Redesigning an antibody Fv against RecX

The target is the regulatory protein RecX from Paracoccaceae, possibly one domain of it: MGELVAGEVGYQIQKHCPDIRMRRLRALGKLNRLADYARDQGYSDKDFDALSKDPEARALRDGRVDAYLNAQGVTKGDVDSYCQLGYREIEAKTFVGRLLR

The starting Fv is: VH: DVKLVESGGGLVKLGGSLKLSCAASGFSLYLSTFSWVRQTPEKRLELVAVIQEFLGWIYYPDTVKGRFTISRDNAQNTLYLQMSSLKSEDTALYYCARSGGSFFGAMDYWGQGTTLTVSS VL: DVVMTQTPLSLPVSLGDQASISCRSSQSLLYEDGNTYLHWYLQKPGQSPKLLIYKVSNRASGVPDRFSGSGSGTDFTLKISRVEAEDLGVYFCSQSVQEPTTFGGGTKLEIK

Modelled complex:
């Protein structure tokens, strides 16, 4: 859950800030590793399909994303607030920042 | 077996709108990346929209950004491409294509395509 | 965008010939994970494209071993050792290393 929240924060940054782009191959690679780990734990592909479609899981993720953006000073409609967060995450080499460029 | 079926193509006037559909079946979708790829009358292939199935992450090239919108209906396993402000250069055969997670953008399944013609 | 250039545009052959198609990219297709994200598709007459080769040299499921891919960096080749009638059509190279995914202009393999 935490990695999915962080990944979505990165996506929201690149979506709203024109100067920042997602490292899409790196993000896809991390998703593949997460899926491999879950398969090793006995979860099926159907379990993952069900999770991707679960509105309660999406609402939880979206709530955590909004809370993080808010705590970091991001304001909806304010492009610069997204860009400034992105620049800080990239410079600090956070999990989010490593998915951006 | 994976199957992708596009529909909704037709003839549209300059500046008009049209919505394409892609019905997907026969595979686990959660690691798939789905793309709309168009083939121009000159037979060139161009990506126009991408969505990662699990994350819902979307990408558009600059040529269509702001005019085209990809979306999905997970309950029906259907992807859509809403097109607006259509230009003559949007005339093409539109394919829905899938890239499995281990293919990293190599498109291992394609639909049959649906044709959009934009007339003056 | 990464520009993909194919040569030749048209390749007339006789059945049983060896065929060779070149693809060049405007920048390296080598990614930080050590993989090279160059792919080949075949579009047979009246059909949609189908994946032939992914990541330079890996044949997709059901692709016969007469198809082989090679190359590195910016220069890539698709070879067909003995052309059969079902191999006729247009071949496209493509890169997925940098958004957006881009395609070469195509090479039409046709009978002399």
């Amino acid at each position: 859950m935490g990695e999915l929240v962080a990944g979505e924060v990165g996506y929201q940054i690149q979506k709203h800030c024109p100067d920042i782009r997602m490292r899409r191959l790196r993000a896809l690679g991390k998703l593949n590793r997460l899926a491999d780990y879950a398969r090793d734990q006995g979860y099926s592909d159907k379990d993952f399909d069900a999770l991707s479609k679960d509105p309660e899981a999406r609402a939880l993720r979206d709530g955590r994303v909004d809370a993080y953006l808010n705590a970091q000073g991001v304001t909806k409609g304010d492009v610069d607030s997204y860009c400034q967060l992105g620049y800080r995450e990239i410079e600090a080499k956070t999990f989010v920042g490593r998915l951006l460029r | 077996d994976v199957k992708l079926v596009e529909s909704g193509g037709g003839l549209v006037k300059l500046g008009g709108s049209l919505k394409l559909s892609c019905a997907a079946s026969g595979f686990s979708l959660y690691l798939s990346t789905f793309s709309w790829v168009r083939q121009t009358p000159e037979k060139r292939l161009e990506l126009v929209a991408v969505i990662q199935e699990f994350l819902g992450w979307i990408y558009y090239p600059d040529t269509v950004k702001g005019r085209f919108t990809i979306s999905r209906d997970n309950a029906q396993n259907t992807l859509y491409l809403q097109m607006s402000s259509l230009k003559s250069e949007d005339t093409a055969l539109y394919y829905c294509a899938r890239s499995g997670g281990s293919f990293f953008g190599a498109m291992d399944y394609w639909g049959q395509g649906t044709t959009l013609t934009v007339s003056s | 965008d990464v520009v993909m250039t194919q040569t030749p545009l048209s390749l007339p052959v006789s059945l049983g010939d060896q065929a060779s198609i070149s693809c060049r990219s405007s920048q390296s297709l080598l990614y930080e994970d050590g993989n090279t994200y160059l792919h080949w598709y075949l579009q047979k007459p009246g059909q949609s494209p189908k994946l032939l080769i992914y990541k330079v040299s890996n044949r997709a499921s059901g692709v016969p071993d007469r198809f082989s891919g090679s190359g590195s960096g910016t220069d890539f080749t698709l070879k067909i050792s003995r052309v059969e009638a079902e191999d006729l059509g247009v071949y496209f190279c493509s890169q997925s290393v940098q958004e957006p995914t881009t395609f070469g202009g195509g090479t039409k393999l046709e009978i002399k």

Numbering is sequential along each chain. Antibody residues are marked VH or VL; all others belong to the target. Every structure and binding outcome here is computed, not measured.

The site is mostly helical. Leu25, Leu28, Leu31, Ala35 and Phe48 offer nonpolar surface, with Asp45 and Asp49 on one side and a basic stretch from Arg21 to Arg26 on the other. VH covers most of it, while VL faces the basic stretch.

1. VH Gly101, whose backbone hydrogen-bonds to Asn32, goes to Ser, and VL Glu32, salt-bridged to Arg26, to Tyr. What this pair produces is weaker predicted binding. The serine touches Leu31 and bonds to Asn32, but the tyrosine finds no steady partner and VL Tyr31 loses its bond to the Arg26 backbone. Releasing Arg26 is a plausible cost.

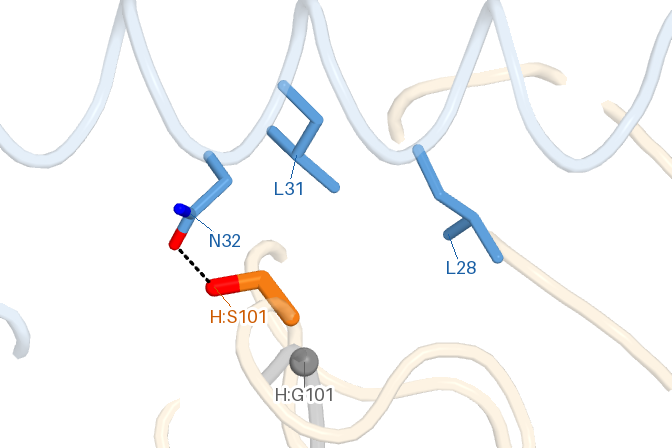
VH Gly101 to Ser beside target Leu28, Leu31 and Asn32, with old side chains gray, new ones orange and target residues blue. Throughout, dashed lines are the polar contacts of just the one model drawn; a bond that most other predictions lack is treated as absent in the text.

2. VH Leu31, resting on target Leu31 and Ala35, becomes His, and VH Phe54, against Leu4, Leu31 and Ser52, becomes Asp. The modelled hold on the target loosens. Histidine keeps both contacts, but aspartate only grazes the ring's former partners, probably being too short and polar for this patch.

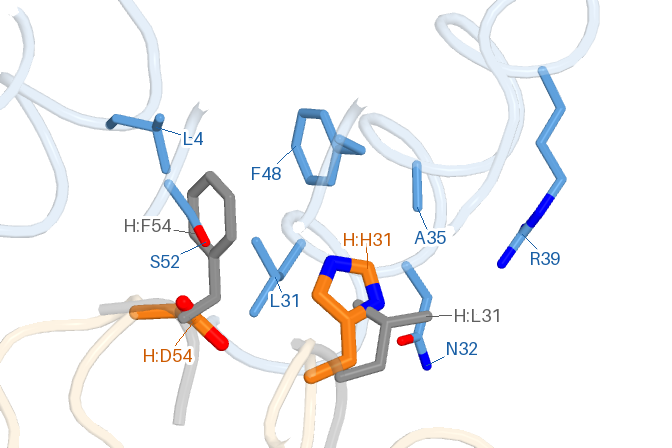
VH Leu31 to His and Phe54 to Asp near target Leu4, Leu31, Ala35 and Ser52.

3. VH Tyr30 goes to Trp and VL Gln98 to Glu. The tyrosine hydrogen-bonds to Arg39 and Asp45 and lies against Phe48 and Asp49; the glutamine brushes Arg101. Predicted affinity goes up, making this the running best. Tryptophan gives up Arg39 but keeps the rest and reaches Leu31 and Ala35, while glutamate forms a salt bridge with Arg101. Broader nonpolar contact, charge pairing or both could be responsible.

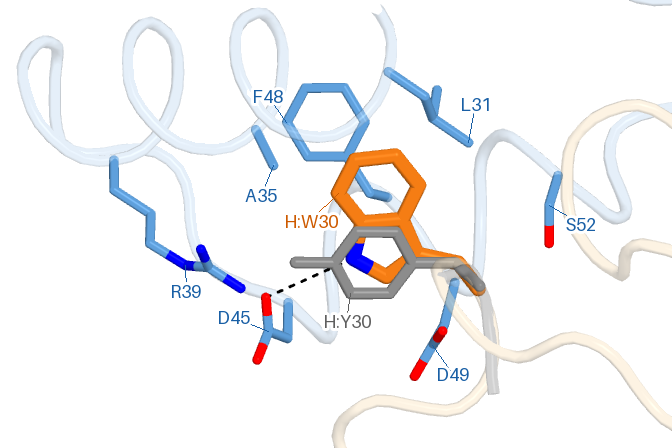
VH Tyr30 to Trp among target Leu31, Ala35, Arg39, Asp45, Phe48 and Asp49.

4. VH Phe27 goes to Ile, Leu29 and Leu31 to Phe, and Thr33 to Pro. The originals, in order, touch Lys46, graze Asp49, cover target Leu31 and Ala35, and graze Leu28. This mutant should bind less avidly than the running best. The pose shifts: VH Phe31 takes over Phe48, and VH Trp30 loses that residue, Leu31 and Ala35. The remodelled loop seems to seat the tryptophan less well.

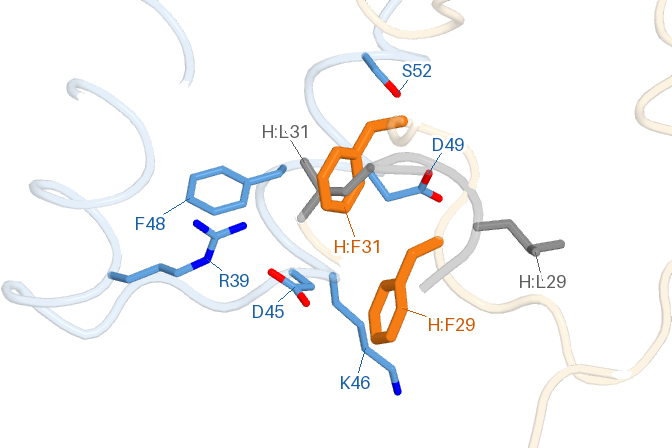
VH Leu29 and Leu31 to Phe near target Asp45, Phe48 and Asp49, with the old binder laid onto the new pose.

5. VH Leu31, on target Leu31 and Ala35, goes to Arg, and VH Phe54, on Leu4, Leu31, Leu51 and Ser52, to Asp. The replacements weaken predicted binding. Arginine bonds to Asn32 but sits near Arg39, and aspartate lies near Asp49, so both appear to trade nonpolar packing for repulsion.

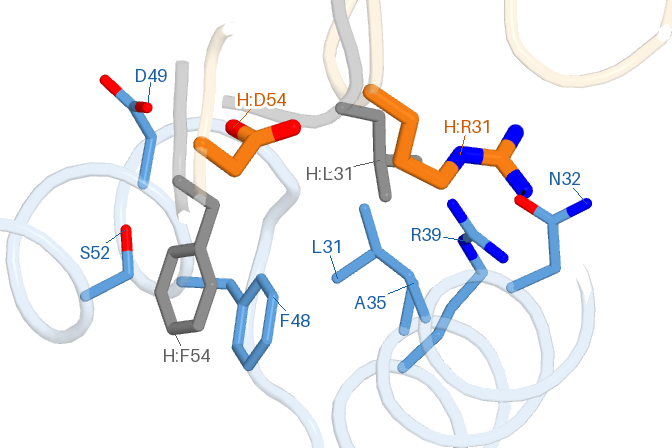
VH Leu31 to Arg and Phe54 to Asp near target Asn32, Arg39 and Asp49.

6. VH Trp30, spanning Leu31 to Asp49, and VH Phe54, on the Leu4 patch, both become Tyr. VL Glu32, paired with Arg23 and Arg26, becomes Asp, and VL Ser96, skimming Arg24 and Leu25, becomes Leu. The result is weaker computed binding. The salt bridges survive and the leucine meets Leu25, but VH Tyr30 touches only Arg39 and Phe48, and VH Tyr54 leaves Leu4 and Leu51. Poorer aromatic packing may explain it.

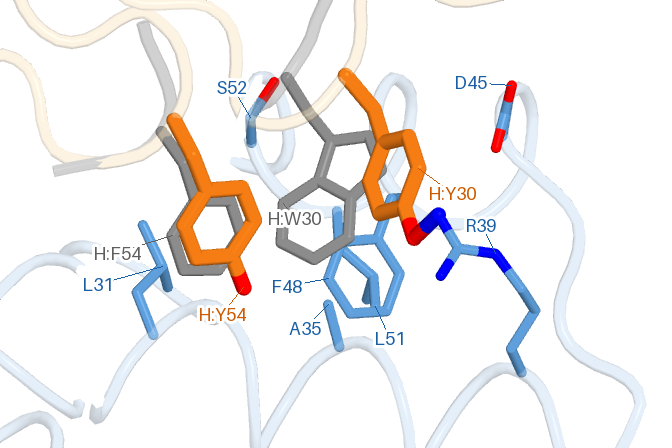
VH Trp30 and Phe54 to Tyr around target Leu31, Arg39, Phe48 and Ser52.

7. VH Gly101, bonded to Asn32, goes to Ser, and VL Tyr37, lying on Leu25, to Asp. The predicted grip is looser. Serine hardly reaches Asn32, aspartate has no steady contact, and VL Tyr31 also slips off Leu25. That leucine probably needs its aromatic cover.

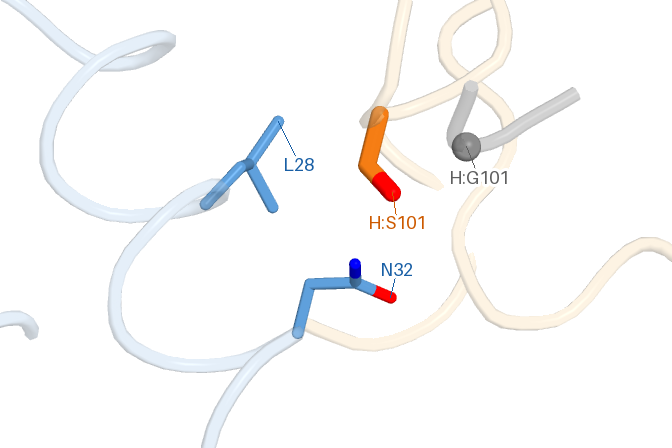
VH Gly101 to Ser beside target Leu28 and Asn32.

8. VH Leu31, on target Leu31 and Ala35, becomes Ile, and VH Glu53, just touching Ser52 and Lys53, becomes Arg. Predicted affinity falls sharply. Isoleucine moves to Asp45, while arginine reaches Leu28 and Asn32 but approaches Arg39. VH Trp30 loses Leu31 and Ala35 too, so repulsion and disturbed packing may combine.

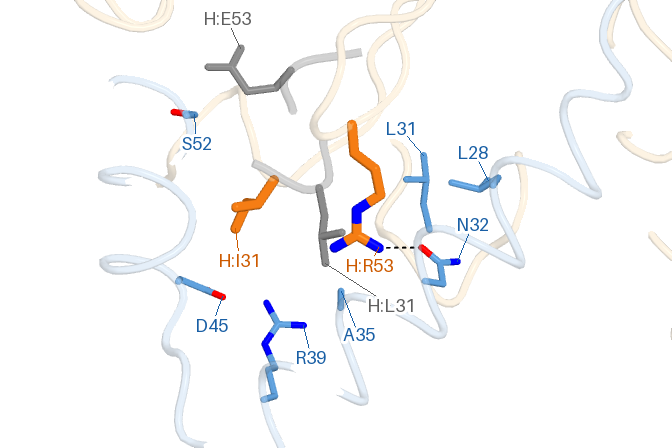
VH Leu31 to Ile and Glu53 to Arg near target Leu28, Asn32, Arg39 and Asp45.

9. VH Gly26, with no steady contact, goes to Ser; VH Leu31, on target Leu31 and Ala35, to Tyr; VH Phe104, on Leu25, Leu28 and Gly29, to His; and VL Tyr31, on Leu25 and Arg26, to Val. The mutant is expected to bind less avidly. The tyrosine bonds to Arg39, but histidine only brushes Asn32, and serine and valine engage nothing. One hydrogen bond seems poor payment for so much packing.

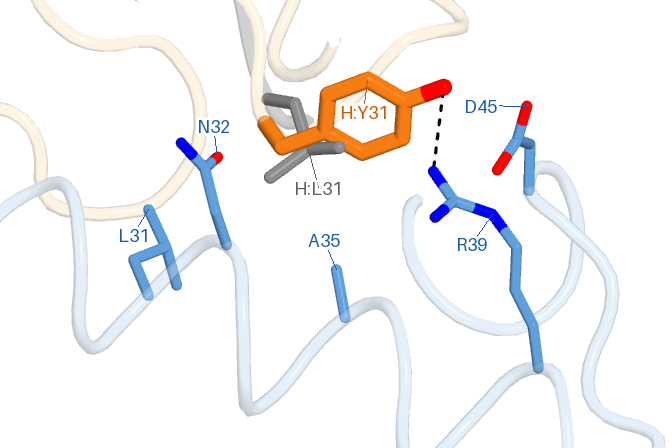
VH Leu31 to Tyr near target Leu31, Ala35 and Arg39.

10. VH Ser28, hydrogen-bonded to Asp45, becomes Leu, and VL Tyr37, on Leu25, becomes Phe. This has little effect on predicted binding. The leucine loses Asp45 and VH Trp30 loses Asp49, while phenylalanine stays on Leu25. Apparently the ring suffices at VL 37, and the serine's bond is dispensable.

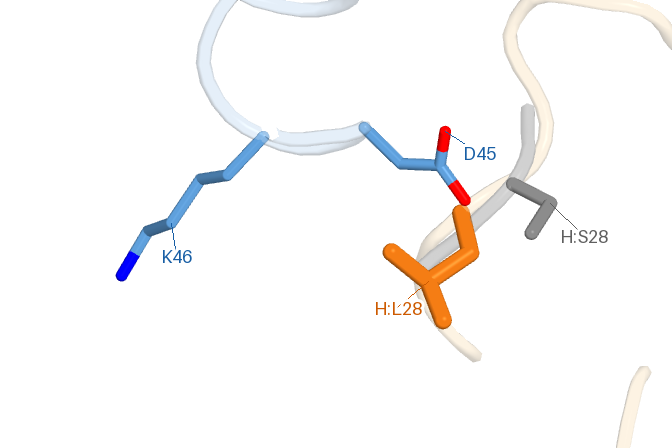
VH Ser28 to Leu beside target Asp45 and Lys46.

11. VH Leu55, contacting Leu31 and Arg61, goes to Thr; VH Ile58, backbone-bonded to Tyr11, to Lys; and VH Gly101, at Asn32, and Phe104, on Leu25, Leu28 and Gly29, both to Tyr. What emerges is much weaker predicted binding. Threonine moves to Met22, lysine loses Tyr11 and VH Tyr104 leaves Leu25. VH Tyr101 contacts Leu31, Asn32, Ala35 and Arg39, but its bulk may displace VH Trp30, which loses Leu31 and Ala35.

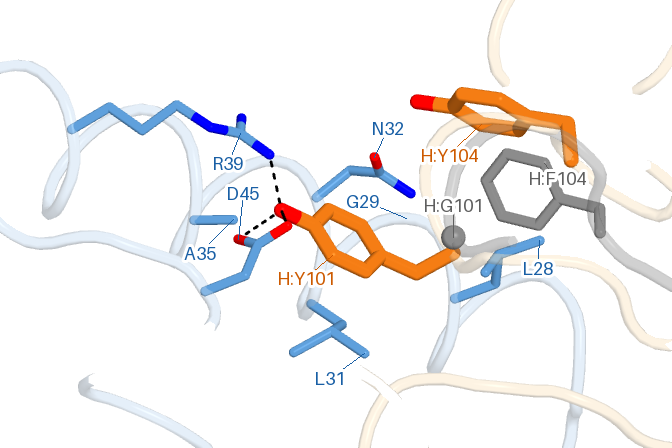
VH Gly101 and Phe104 to Tyr along target Leu28, Leu31, Asn32, Ala35 and Arg39.

12. VH Phe104, on Leu25, Leu28 and Gly29, becomes Tyr, and VL Glu98, paired with Arg101, becomes Ser. The modelled hold is essentially neither tighter nor looser. Tyrosine keeps the packing and adds a bond to Asn32, while the salt bridge disappears. Either these offset each other or neither matters much.

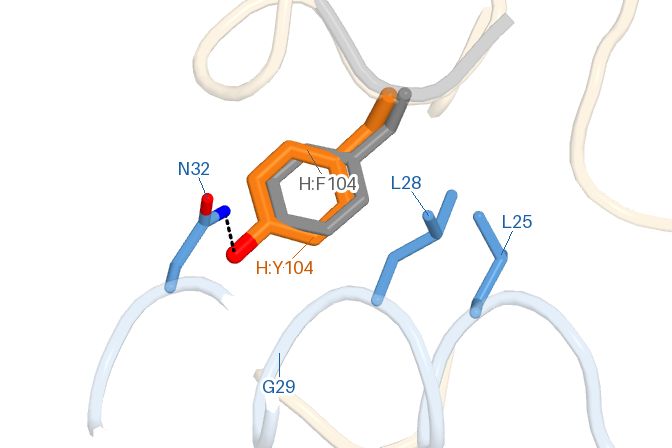
VH Phe104 to Tyr against target Leu25, Leu28, Gly29 and Asn32.

13. VH Phe27, on Lys46, goes to Ser; VH Gln52, grazing Leu28 and Leu31, to Glu; VH Trp57 to Leu; and VL Ser96, grazing Arg24 and Leu25, to Thr. The tryptophan lies against Gly7, Glu8, Tyr11, Met22 and Ala27 and hydrogen-bonds to Glu8. Predicted affinity drops steeply. The complex cannot be placed reliably, so new contacts are unknown; losing the broad indole ring is the leading suspect.

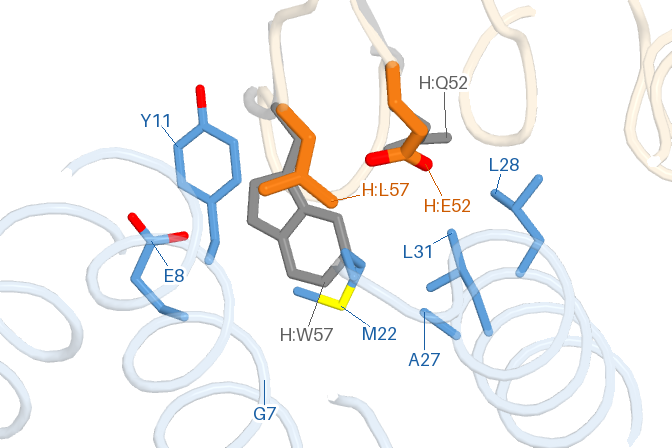
VH Trp57 to Leu and Gln52 to Glu, laid onto the earlier pose, near target Glu8, Tyr11, Met22 and Leu28.

14. VH Gly105 goes to Leu and VL Thr101 to Asp, neither having had a steady contact. VL Ser96, skimming Arg24 and Leu25, goes to Asp, and VL Glu99, salt-bridged to Arg24, to Tyr. This mutant should bind more avidly, and it becomes the running best. The leucine nestles against Arg24, Leu25 and Leu28. VL Asp101 takes over the Arg24 salt bridge, VL Asp96 makes a backbone hydrogen bond with Arg24, and the tyrosine lies along Arg21 and Arg24. Enclosing Arg24 and covering the leucines may both contribute.

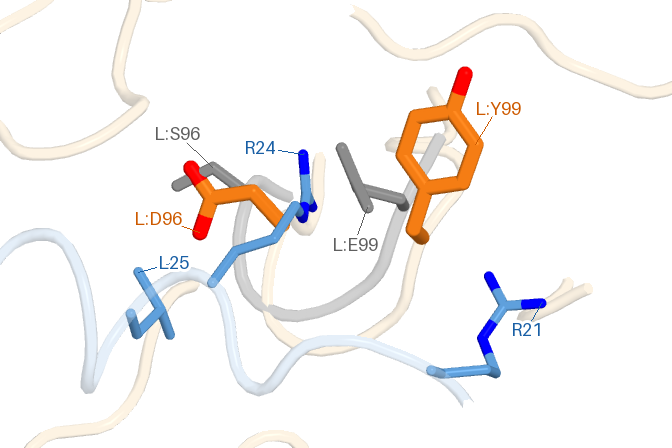
VL Glu99 to Tyr and Ser96 to Asp around target Arg21, Arg24 and Leu25.

15. VH Ser28, bonded to Asp45, becomes Tyr, and VH Ile58, backbone-bonded to Tyr11, becomes Met. Predicted binding is about unchanged. Tyrosine rests on Asp45 and methionine keeps the backbone bond. VH Leu29 and Trp30 lose hydrogen bonds to Asp45 or Asp49, suggesting that this polar edge is forgiving.

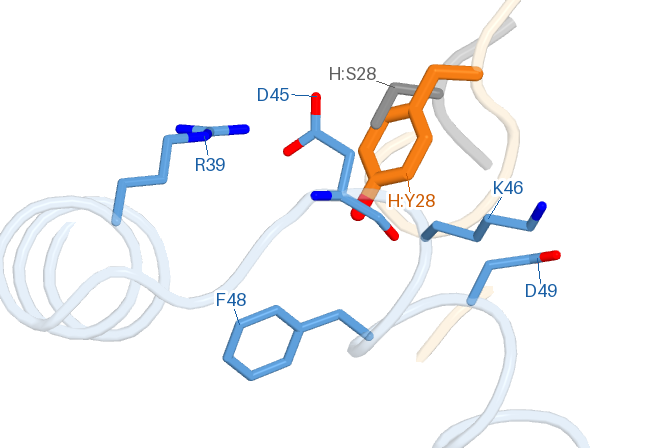
VH Ser28 to Tyr near target Asp45 and Asp49.

16. VH Leu31, on target Leu31 and Ala35, goes to Glu, and VL Asp101, paired with Arg24, to Asn. The outcome is far weaker computed binding. Glutamate gains a salt bridge with Arg39 but abandons the nonpolar patch and lies near Asp45, while asparagine holds Arg24 by a hydrogen bond alone. Either change could be costly.

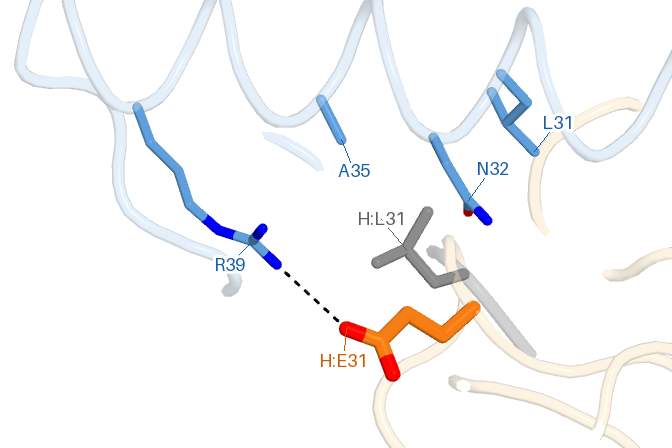
VH Leu31 to Glu near target Leu31, Ala35 and Arg39.

The best design overall is mutant 14, carrying VH Trp30 and Leu105 with VL Asp96, Glu98, Tyr99 and Asp101. It is predicted to bind far better than the start, with moderate confidence in the interface: VH: DVKLVESGGGLVKLGGSLKLSCAASGFSLWLSTFSWVRQTPEKRLELVAVIQEFLGWIYYPDTVKGRFTISRDNAQNTLYLQMSSLKSEDTALYYCARSGGSFFLAMDYWGQGTTLTVSS VL: DVVMTQTPLSLPVSLGDQASISCRSSQSLLYEDGNTYLHWYLQKPGQSPKLLIYKVSNRASGVPDRFSGSGSGTDFTLKISRVEAEDLGVYFCSQDVEYPDTFGGGTKLEIK

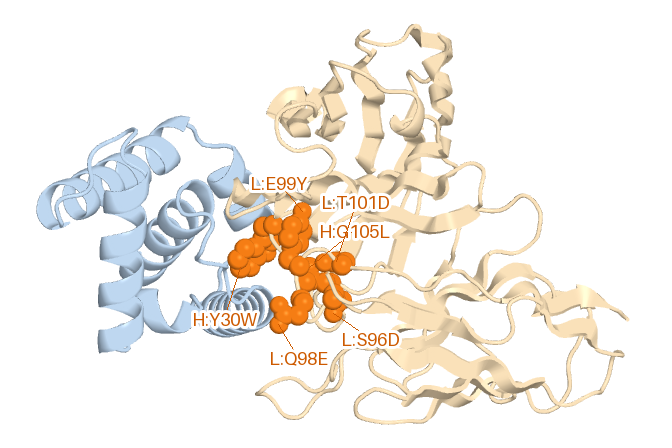
The final complex, target pale blue and binder pale orange, with side chains that differ from the start as orange spheres.

The predictions favor nonpolar cover along the helices and acidic partners for the basic stretch, although no replacement was tested alone. In VH, that means Trp30 over Ala35 and Phe48, Leu31 on target Leu31 and Ala35, Phe54 by Leu4 and Leu51, and Trp57 by Glu8 and Tyr11. Leu25 and Leu28 suit Phe or Tyr at VH 104 and Leu at VH 105, with rings at VL 31 and 37 also covering Leu25. Acids at VL 32 and 101 meet Arg23, Arg26 and Arg24, supported by VL Asp96 and Tyr99; the case for VL Glu98 is less certain. VH 28 appears tolerant.

The predictions disfavor every mutant that replaces VH Leu31, Phe54 or Gly101. They also argue against putting charges on the nonpolar patches, bringing arginine near Arg39 or acids near Asp45 and Asp49, and adding bulk that unseats VH Trp30.